Scientist: The target is a hypervirulence-associated TUDOR domain-containing protein from the Enterobacter cloacae complex, possibly just one domain of it. The binder is an antibody Fv.

The target sequence is: MEFKKGDVVTWSSQAAGSWKTKTGVITEVWEYKKQTRYTVKVDPKEGSTAKPKFYYPRTSALQKVS

The starting heavy and light chains are: VH: QVQLQQSGAEVKKPGSSVKVSCKASGGTFDDYVVSWVRQAPGQGLEWMGGIEPALDITNYAQKFQGRVTITADESTSTAYMELSSLRSEDTAVYYCAQGETFDGFRYYWGKGTLVTVSS VL: SYVLTQPPSASGTPGQRVAISCSGSNSNLLYDDVHWYQQLPGAAPKLLIYSDDDRASGVPDRFSGSNSGTSASLAISRLQSEDEADYYCAAWHIRIFLWVFGGGTKVTVL

This is the structural model for those sequences.
């Protein structure tokens, strides 16, 4: 399964004892030790003053939304 | 919850090697990284390296490159850290810590393994 | 080459607010999430804060984190005697598969 810049993706992970689901846009595709990695930008919730966050989920964790 | 069981304390002579184990029980994340972190007496935390077992990816801190080997056995949920050419300054508590690959957060820590290097 | 810098110590009396800064040797704090660990005397480190400002399960709400993009901070409000511990900031630099710790801050409750 491959993704590209601009793809909207979602993934879920268990962090600190709770499940979290995130949706974001792939901004970069890169490689580390022969494994494809993705940079995913997640904008803050509407009305938040937080800055966008960047995540690096593995391909196997991602599902394309659009 | 995941619990990390580390092997027992060791006393070693300079020039020898030590291999510390870290067994996970109570569940394991599908995509995990096991890191090894040491702490010399009265000092801070020092990352030695880590392994992503599902992809067989390892990396080591430059300070330990050539002396440390980190491996994992997924069938037994056990990671290993071997440090060779031991010196007195390698006396420390060695922790394993486990968490998800891409978040970098280590939610589970072993209790540590004291390794004493003395002549 | 990556360094996270913390003050070596901080102190307060019970009920006060104590804040601990964490700054990077470059602008990598603008892109990396900072997390915080508490280490009680004789114990293994324990995750307090992840993703800059999220508390780990079971952590009291008097612990809070922030990241302004130029530095990260851990604040302990309503300081209690059991908060006397060492606190480490850390960052995961994914592109080089490197876990970086700050030097630690010893918090003393007077």
């Amino acid at each position: 399964m491959e993704f590209k810049k601009g793809d909207v993706v979602t993934w879920s992970s268990q962090a600190a004892g709770s499940w979290k689901t995130k949706t974001g846009v792939i901004t970069e595709v890169w490689e580390y030790k022969k494994q494809t990695r993705y940079t995913v930008k997640v904008d803050p919730k509407e009305g938040s003053t937080a800055k966008p966050k960047f995540y690096y989920p593995r391909t196997s964790a991602l599902q394309k939304v659009s | 919850q995941v619990q990390l069981q580390q092997s027992g304390a060791e006393v070693k002579k300079p020039g020898s090697s030590v291999k510390v184990s870290c067994k996970a029980s109570g569940g394991t994340f599908d995509d995990y990284v096991v890191s090894w972190v040491r702490q010399a007496p009265g000092q801070g935390l020092e990352w030695m390296g880590g392994i992503e077992p599902a992809l067989d990816i390892t990396n080591y801190a430059q300070k330990f490159q050539g002396r440390v080997t980190i491996t994992a056995d997924e069938s037994t949920s056990t990671a290993y850290m071997e440090l060779s050419s031991l010196r007195s300054e390698d006396t420390a508590v060695y922790y394993c810590a486990q968490g998800e690959t891409f978040d970098g957060f280590r939610y589970y820590w072993g209790k540590g393994t004291l390794v004493t290097v003395s002549s | 080459s990556y360094v996270l810098t913390q003050p070596p110590s901080a102190s307060g009396t019970p009920g006060q607010r104590v804040a601990i800064s964490c700054s990077g040797s470059n602008s990598n704090l603008l892109y990396d999430d900072v997390h915080w660990y508490q280490q009680l005397p004789g114990a293994a480190p324990k995750l307090l804060i992840y993703s800059d400002d999220d508390r780990a399960s079971g952590v009291p709400d008097r612990f809070s984190g922030s990241n302004s993009g130029t530095s990260a901070s851990l604040a302990i409000s309503r300081l209690q005697s059991e908060d006397e511990a060492d606190y480490y900031c850390a960052a995961w630099h994914i592109r080089i598969f490197l876990w970086v710790f700050g030097g630690g801050t010893k918090v003393t409750v007077l």

What is the site like?

Colleague: It spans strands and loops rich in aromatic and basic side chains. Numbering runs sequentially along each chain. All structures and binding effects here are computed and would need checking by experiment.

Scientist: Light D33, in CDR-L1, only grazes target K53. What does D33N do?

Colleague: This mutant is predicted to bind much more tightly and becomes the baseline. N33 hydrogen-bonds to the target F54 backbone, while light L30 and D32 gain backbone hydrogen bonds to target K51. An amide can donate a hydrogen bond where a carboxylate cannot, which may settle the loop.

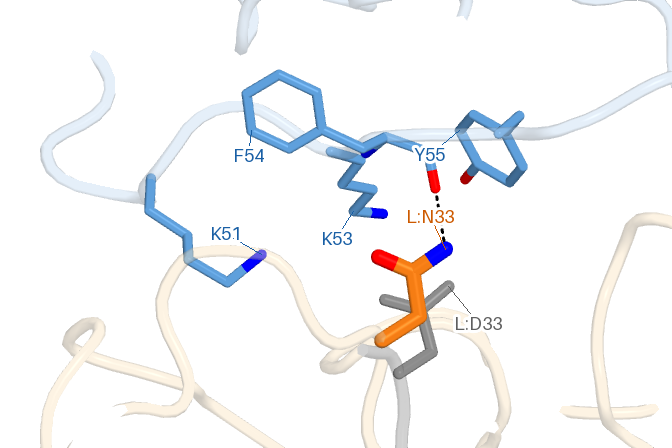
Light D33N near target K51, K53 and F54, with the old side chain gray, the new one orange and target residues blue. These views use one predicted model apiece and draw its polar contacts as dashes; the discussion ignores those that don't recur across predictions.

Scientist: Heavy F102, in CDR-H3, rests against target W11, S13, Y56 and P57. What about F102V?

Colleague: Predicted binding is about the same, so F102 stays. Valine keeps W11 and P57, and a new hydrogen bond from heavy Y108 to target Q14 may offset the lost packing.

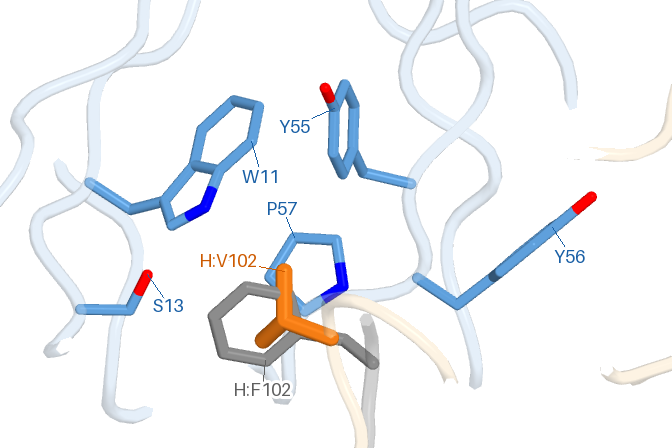
Heavy F102V beside target W11, S13, Y56 and P57.

Scientist: Heavy T101 brushes target R37. Light D52 and R95 form salt bridges with target K51 and E28, respectively, and light F97 touches target W30 and Y32. What if we combine heavy T101V with light D52H, R95T and F97Y?

Colleague: The mutant is predicted to bind more weakly and is dropped. V101 reaches target R58, but Y97 keeps only Y32 and both salt bridges vanish. Losing those charge pairs is a plausible cause, though no replacement is isolated.

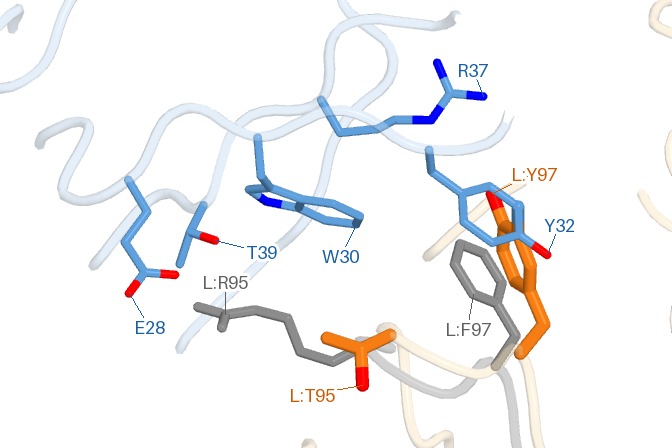
Light F97Y and R95T near target E28, W30 and Y32.

Scientist: Heavy L55, in CDR-H2, lies against target Q35. How does L55Y fare?

Colleague: Predicted binding hardly moves, and the baseline stands. The ring adds contact with target R58, but heavy F102 loses target P57, perhaps an even trade.

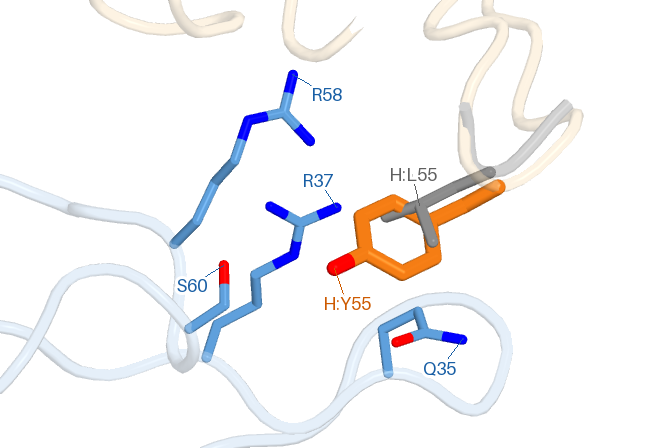
Heavy L55Y beside target Q35 and R58.

Scientist: And heavy Y107H? That CDR-H3 tyrosine covers target A16 and G17.

Colleague: It makes no clear difference to predicted binding, so tyrosine remains. Histidine keeps only A16, suggesting that a smaller ring suffices on this loop.

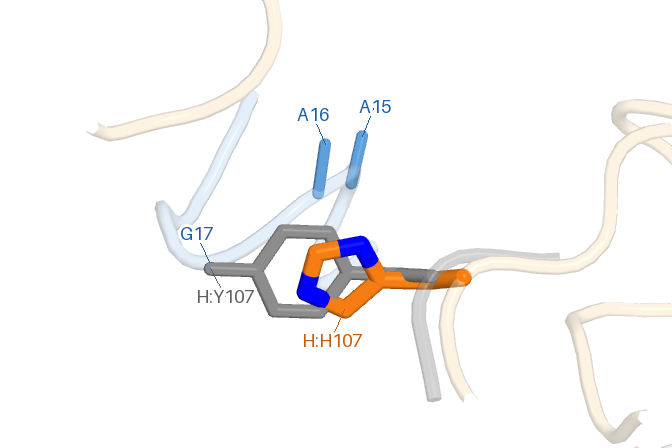
Heavy Y107H near target A15, A16 and G17.

Scientist: Suppose heavy L55Y, at target Q35, joins light L30E, I94A and R95K. Light L30 packs against target K51 and makes a backbone hydrogen bond to it, I94 touches target W30 and Y56, and R95 pairs with target E28.

Colleague: Together they are predicted to bind more tightly, and all four enter the baseline. Heavy Y55 and light A94 keep their partners, while light E30 only skims target K51 and F54. Light K95 preserves the salt bridge and adds packing on W30, possibly helped by its smaller neighbor. L55Y alone is neutral, so the light replacements probably contribute, but their shares are unknown.

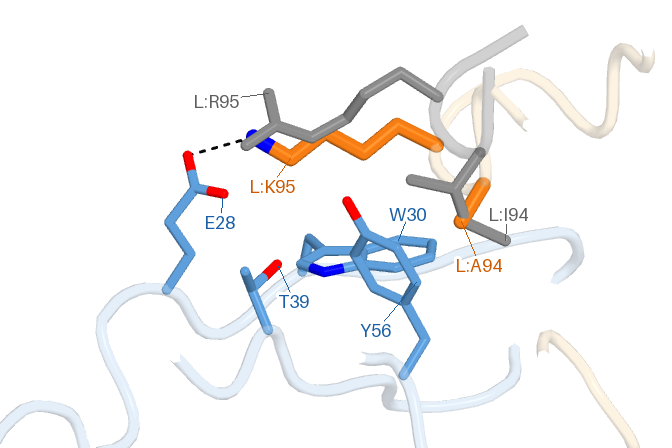
Light R95K and I94A near target E28, W30 and Y56.

Scientist: Heavy F102 now contacts target R37 and Y56. What does F102V do here?

Colleague: On this baseline, it is predicted to bind more tightly, and it is kept. Valine nestles against target W11, Y56 and P57 and forms a backbone-to-backbone hydrogen bond with Y56. The shorter side chain probably lets the main chains meet. The same replacement is neutral on the earlier baseline, so context matters.

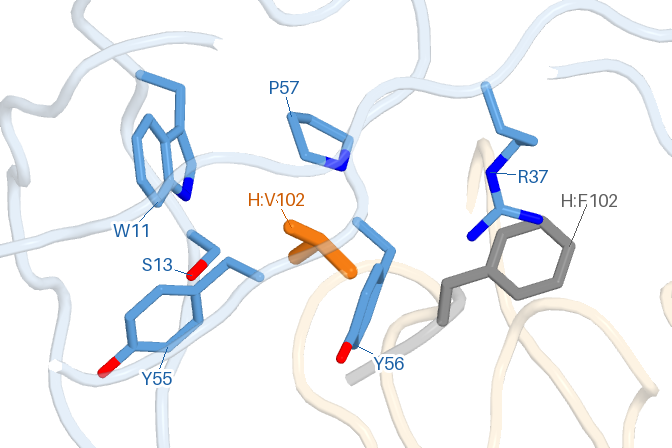
Heavy F102V among target W11, R37, Y56 and P57.

Scientist: Next door, heavy T101 has faint contact with target R37, Y56 and R58. What about T101V alone?

Colleague: The prediction is essentially unchanged, and it is not adopted. Valine just brushes R37 and Y56, so the threonine hydroxyl seems to contribute little.

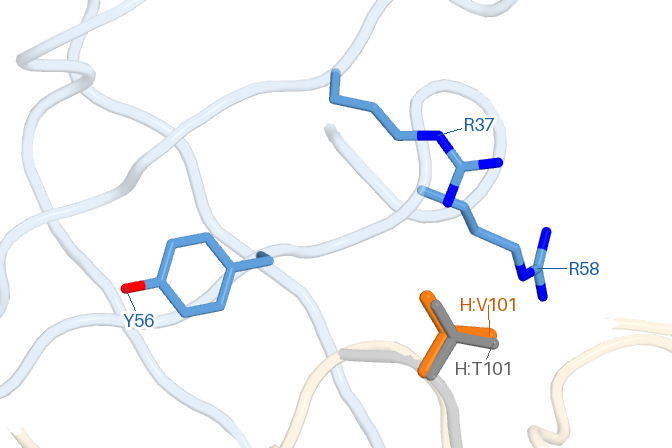
Heavy T101V near target R37, Y56 and R58.

Scientist: What if heavy T101V comes with heavy T28N and light A56P? Heavy T28 has no lasting target contact, and light A56, in CDR-L2, grazes target A16.

Colleague: This trio is predicted to bind more tightly and becomes the baseline. Light P56 packs against A16, heavy V101 meets target R58, and heavy D30 gains a backbone hydrogen bond to R58. Heavy N28 stays out of contact. Proline may supply a rigid nonpolar surface, but the credit belongs to the combination.

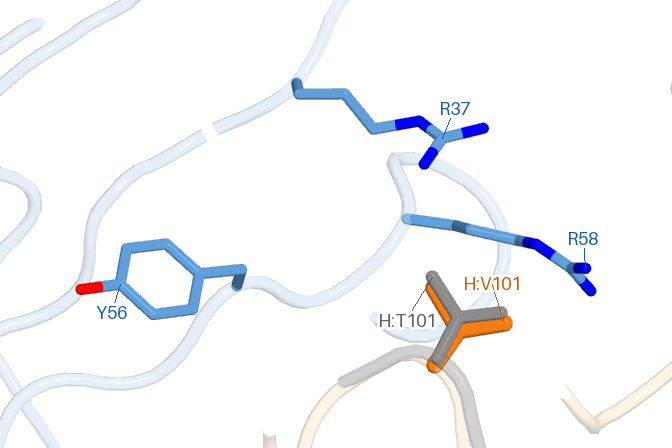
Heavy T101V beside target R37, Y56 and R58.

Scientist: Heavy V102 touches target W11, Y56 and P57, with that backbone bond to Y56. How does V102T compare?

Colleague: The two come out level in predicted binding, so valine stays. Threonine loses W11 but keeps the rest, suggesting that the compact, branched shape matters more than being fully nonpolar.

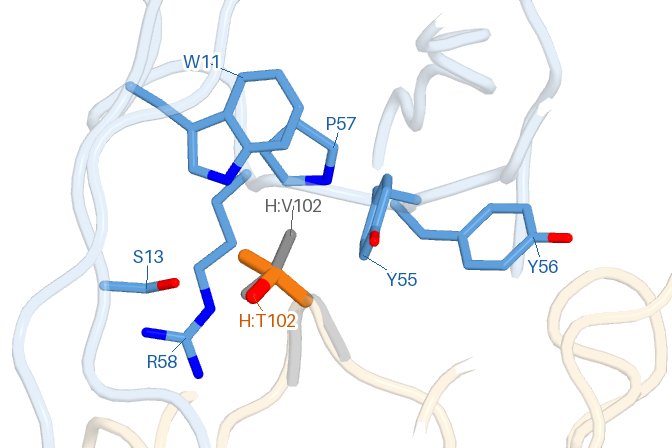
Heavy V102T near target W11, Y56 and P57.

Scientist: Heavy E52 forms salt bridges with target R37 and R58. Light S51 contacts target K53, including a backbone hydrogen bond, and light A94 touches target W30 and Y56. What happens with heavy E52Y plus light S51V and A94L?

Colleague: The mutant is predicted to bind much more weakly and is discarded. The antibody shifts position. Heavy Y52 hydrogen-bonds to R37 but forms neither salt bridge, and light V51 loses the backbone bond. Light L94 keeps its partners and adds a backbone bond to target Y32. Lost charge pairing and added bulk could both contribute.

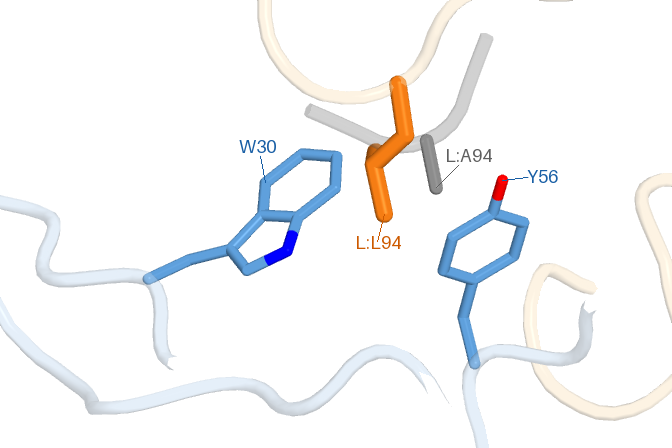
Light A94L beside target W30 and Y56.

Scientist: Light N33 lies against target K53 and F54 and hydrogen-bonds to the F54 backbone. What about N33H?

Colleague: Histidine is predicted to bind more weakly, so asparagine stays. H33 keeps those contacts, while the backbone bonding to target K51 moves from light D32 to L29 and E30. The contacts don't clearly explain the loss, but donating a hydrogen bond is apparently not enough.

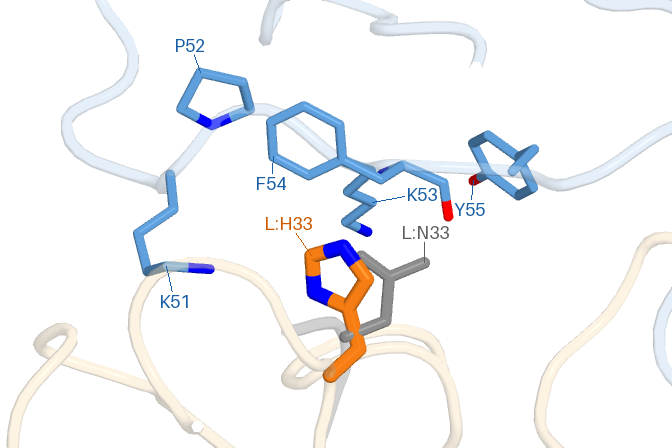
Light N33H near target K51, K53 and F54.

Scientist: Heavy N59 skims target Y32, and heavy Y108 skims target G17. Light D32 makes a backbone hydrogen bond to target K51, and light D52 a salt bridge. What of heavy N59R and Y108R with light D32W and D52S?

Colleague: That set is predicted to bind far more weakly, and the baseline holds. Heavy R59 hydrogen-bonds to Y32 but sits near the positive target K33. The other three make no stable contact, and heavy V102 loses target Y56. Removing two acids and adding two arginines probably suits this basic surface poorly.

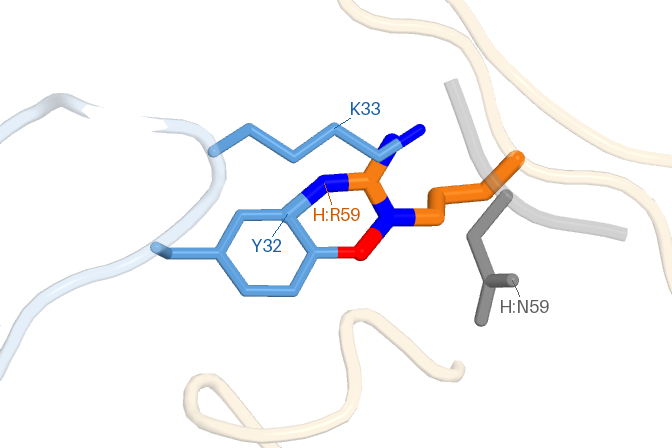
Heavy N59R beside target Y32 and K33.

Scientist: Heavy F105 covers target A15 and A16, while light W92 and heavy V102 both touch target Y56. What about heavy V102T and F105A with light W92F?

Colleague: The mutant is predicted to bind more weakly and is set aside. T102 keeps valine's contacts and adds target Y55, but heavy A105 and light F92 lose touch with the target. Since V102T alone is neutral, shrinking one or both aromatics is the likely cause.

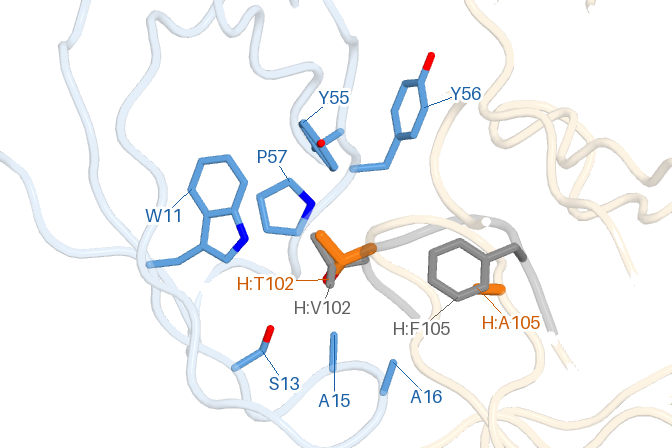
Heavy V102T and F105A near target W11, A15, A16 and Y56.

Scientist: Light Y31, in CDR-L1, rests on target F54. What does Y31F do?

Colleague: Predicted binding is much the same, and tyrosine is retained. Phenylalanine still meets F54, so the hydroxyl appears dispensable.

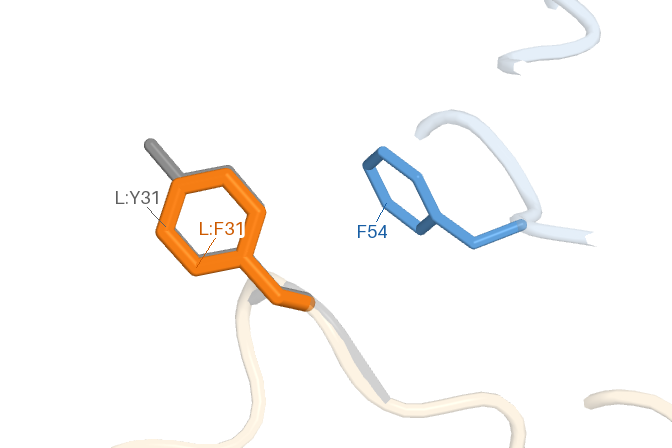
Light Y31F beside target F54.

Scientist: Which design is best overall?

Colleague: The one carrying heavy T28N, L55Y, T101V and F102V with light L30E, D33N, A56P, I94A and R95K. It is predicted to bind much more tightly than the start, with a confidently modelled interface.

Its sequences are: VH: QVQLQQSGAEVKKPGSSVKVSCKASGGNFDDYVVSWVRQAPGQGLEWMGGIEPAYDITNYAQKFQGRVTITADESTSTAYMELSSLRSEDTAVYYCAQGEVVDGFRYYWGKGTLVTVSS VL: SYVLTQPPSASGTPGQRVAISCSGSNSNLEYDNVHWYQQLPGAAPKLLIYSDDDRPSGVPDRFSGSNSGTSASLAISRLQSEDEADYYCAAWHAKIFLWVFGGGTKVTVL

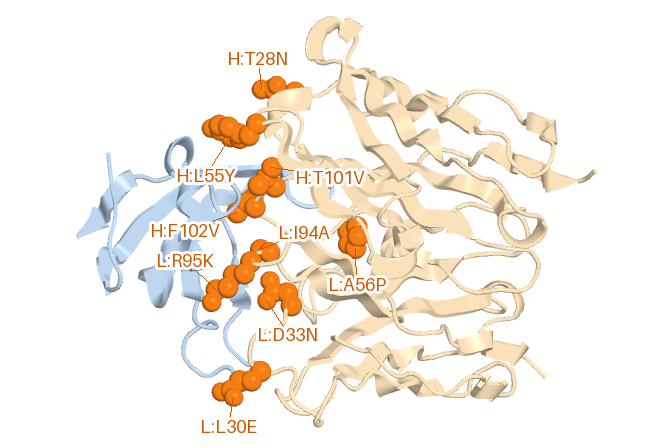
The final complex, with the target pale blue, the binder pale orange and side chains that differ from the start as orange spheres.

Scientist: So what does this target want from a binder?

Colleague: The predictions most clearly favor asparagine at light 33, bonding to the target F54 backbone, and, in the later background, a compact branched residue at heavy 102 beside target Y56.

Evidence from combined replacements also favors matched charges: heavy E52 against target R37 and R58, light D52 against target K51, and a positive residue at light 95 against target E28. It supports keeping heavy F105 over target A15 and A16, and light W92 on target Y56. Heavy 107 and light 31 tolerate a different ring.

The changes to avoid appear to be histidine at light 33, stripping those acids, placing arginine near target K33, and trimming heavy F105 and light W92 together.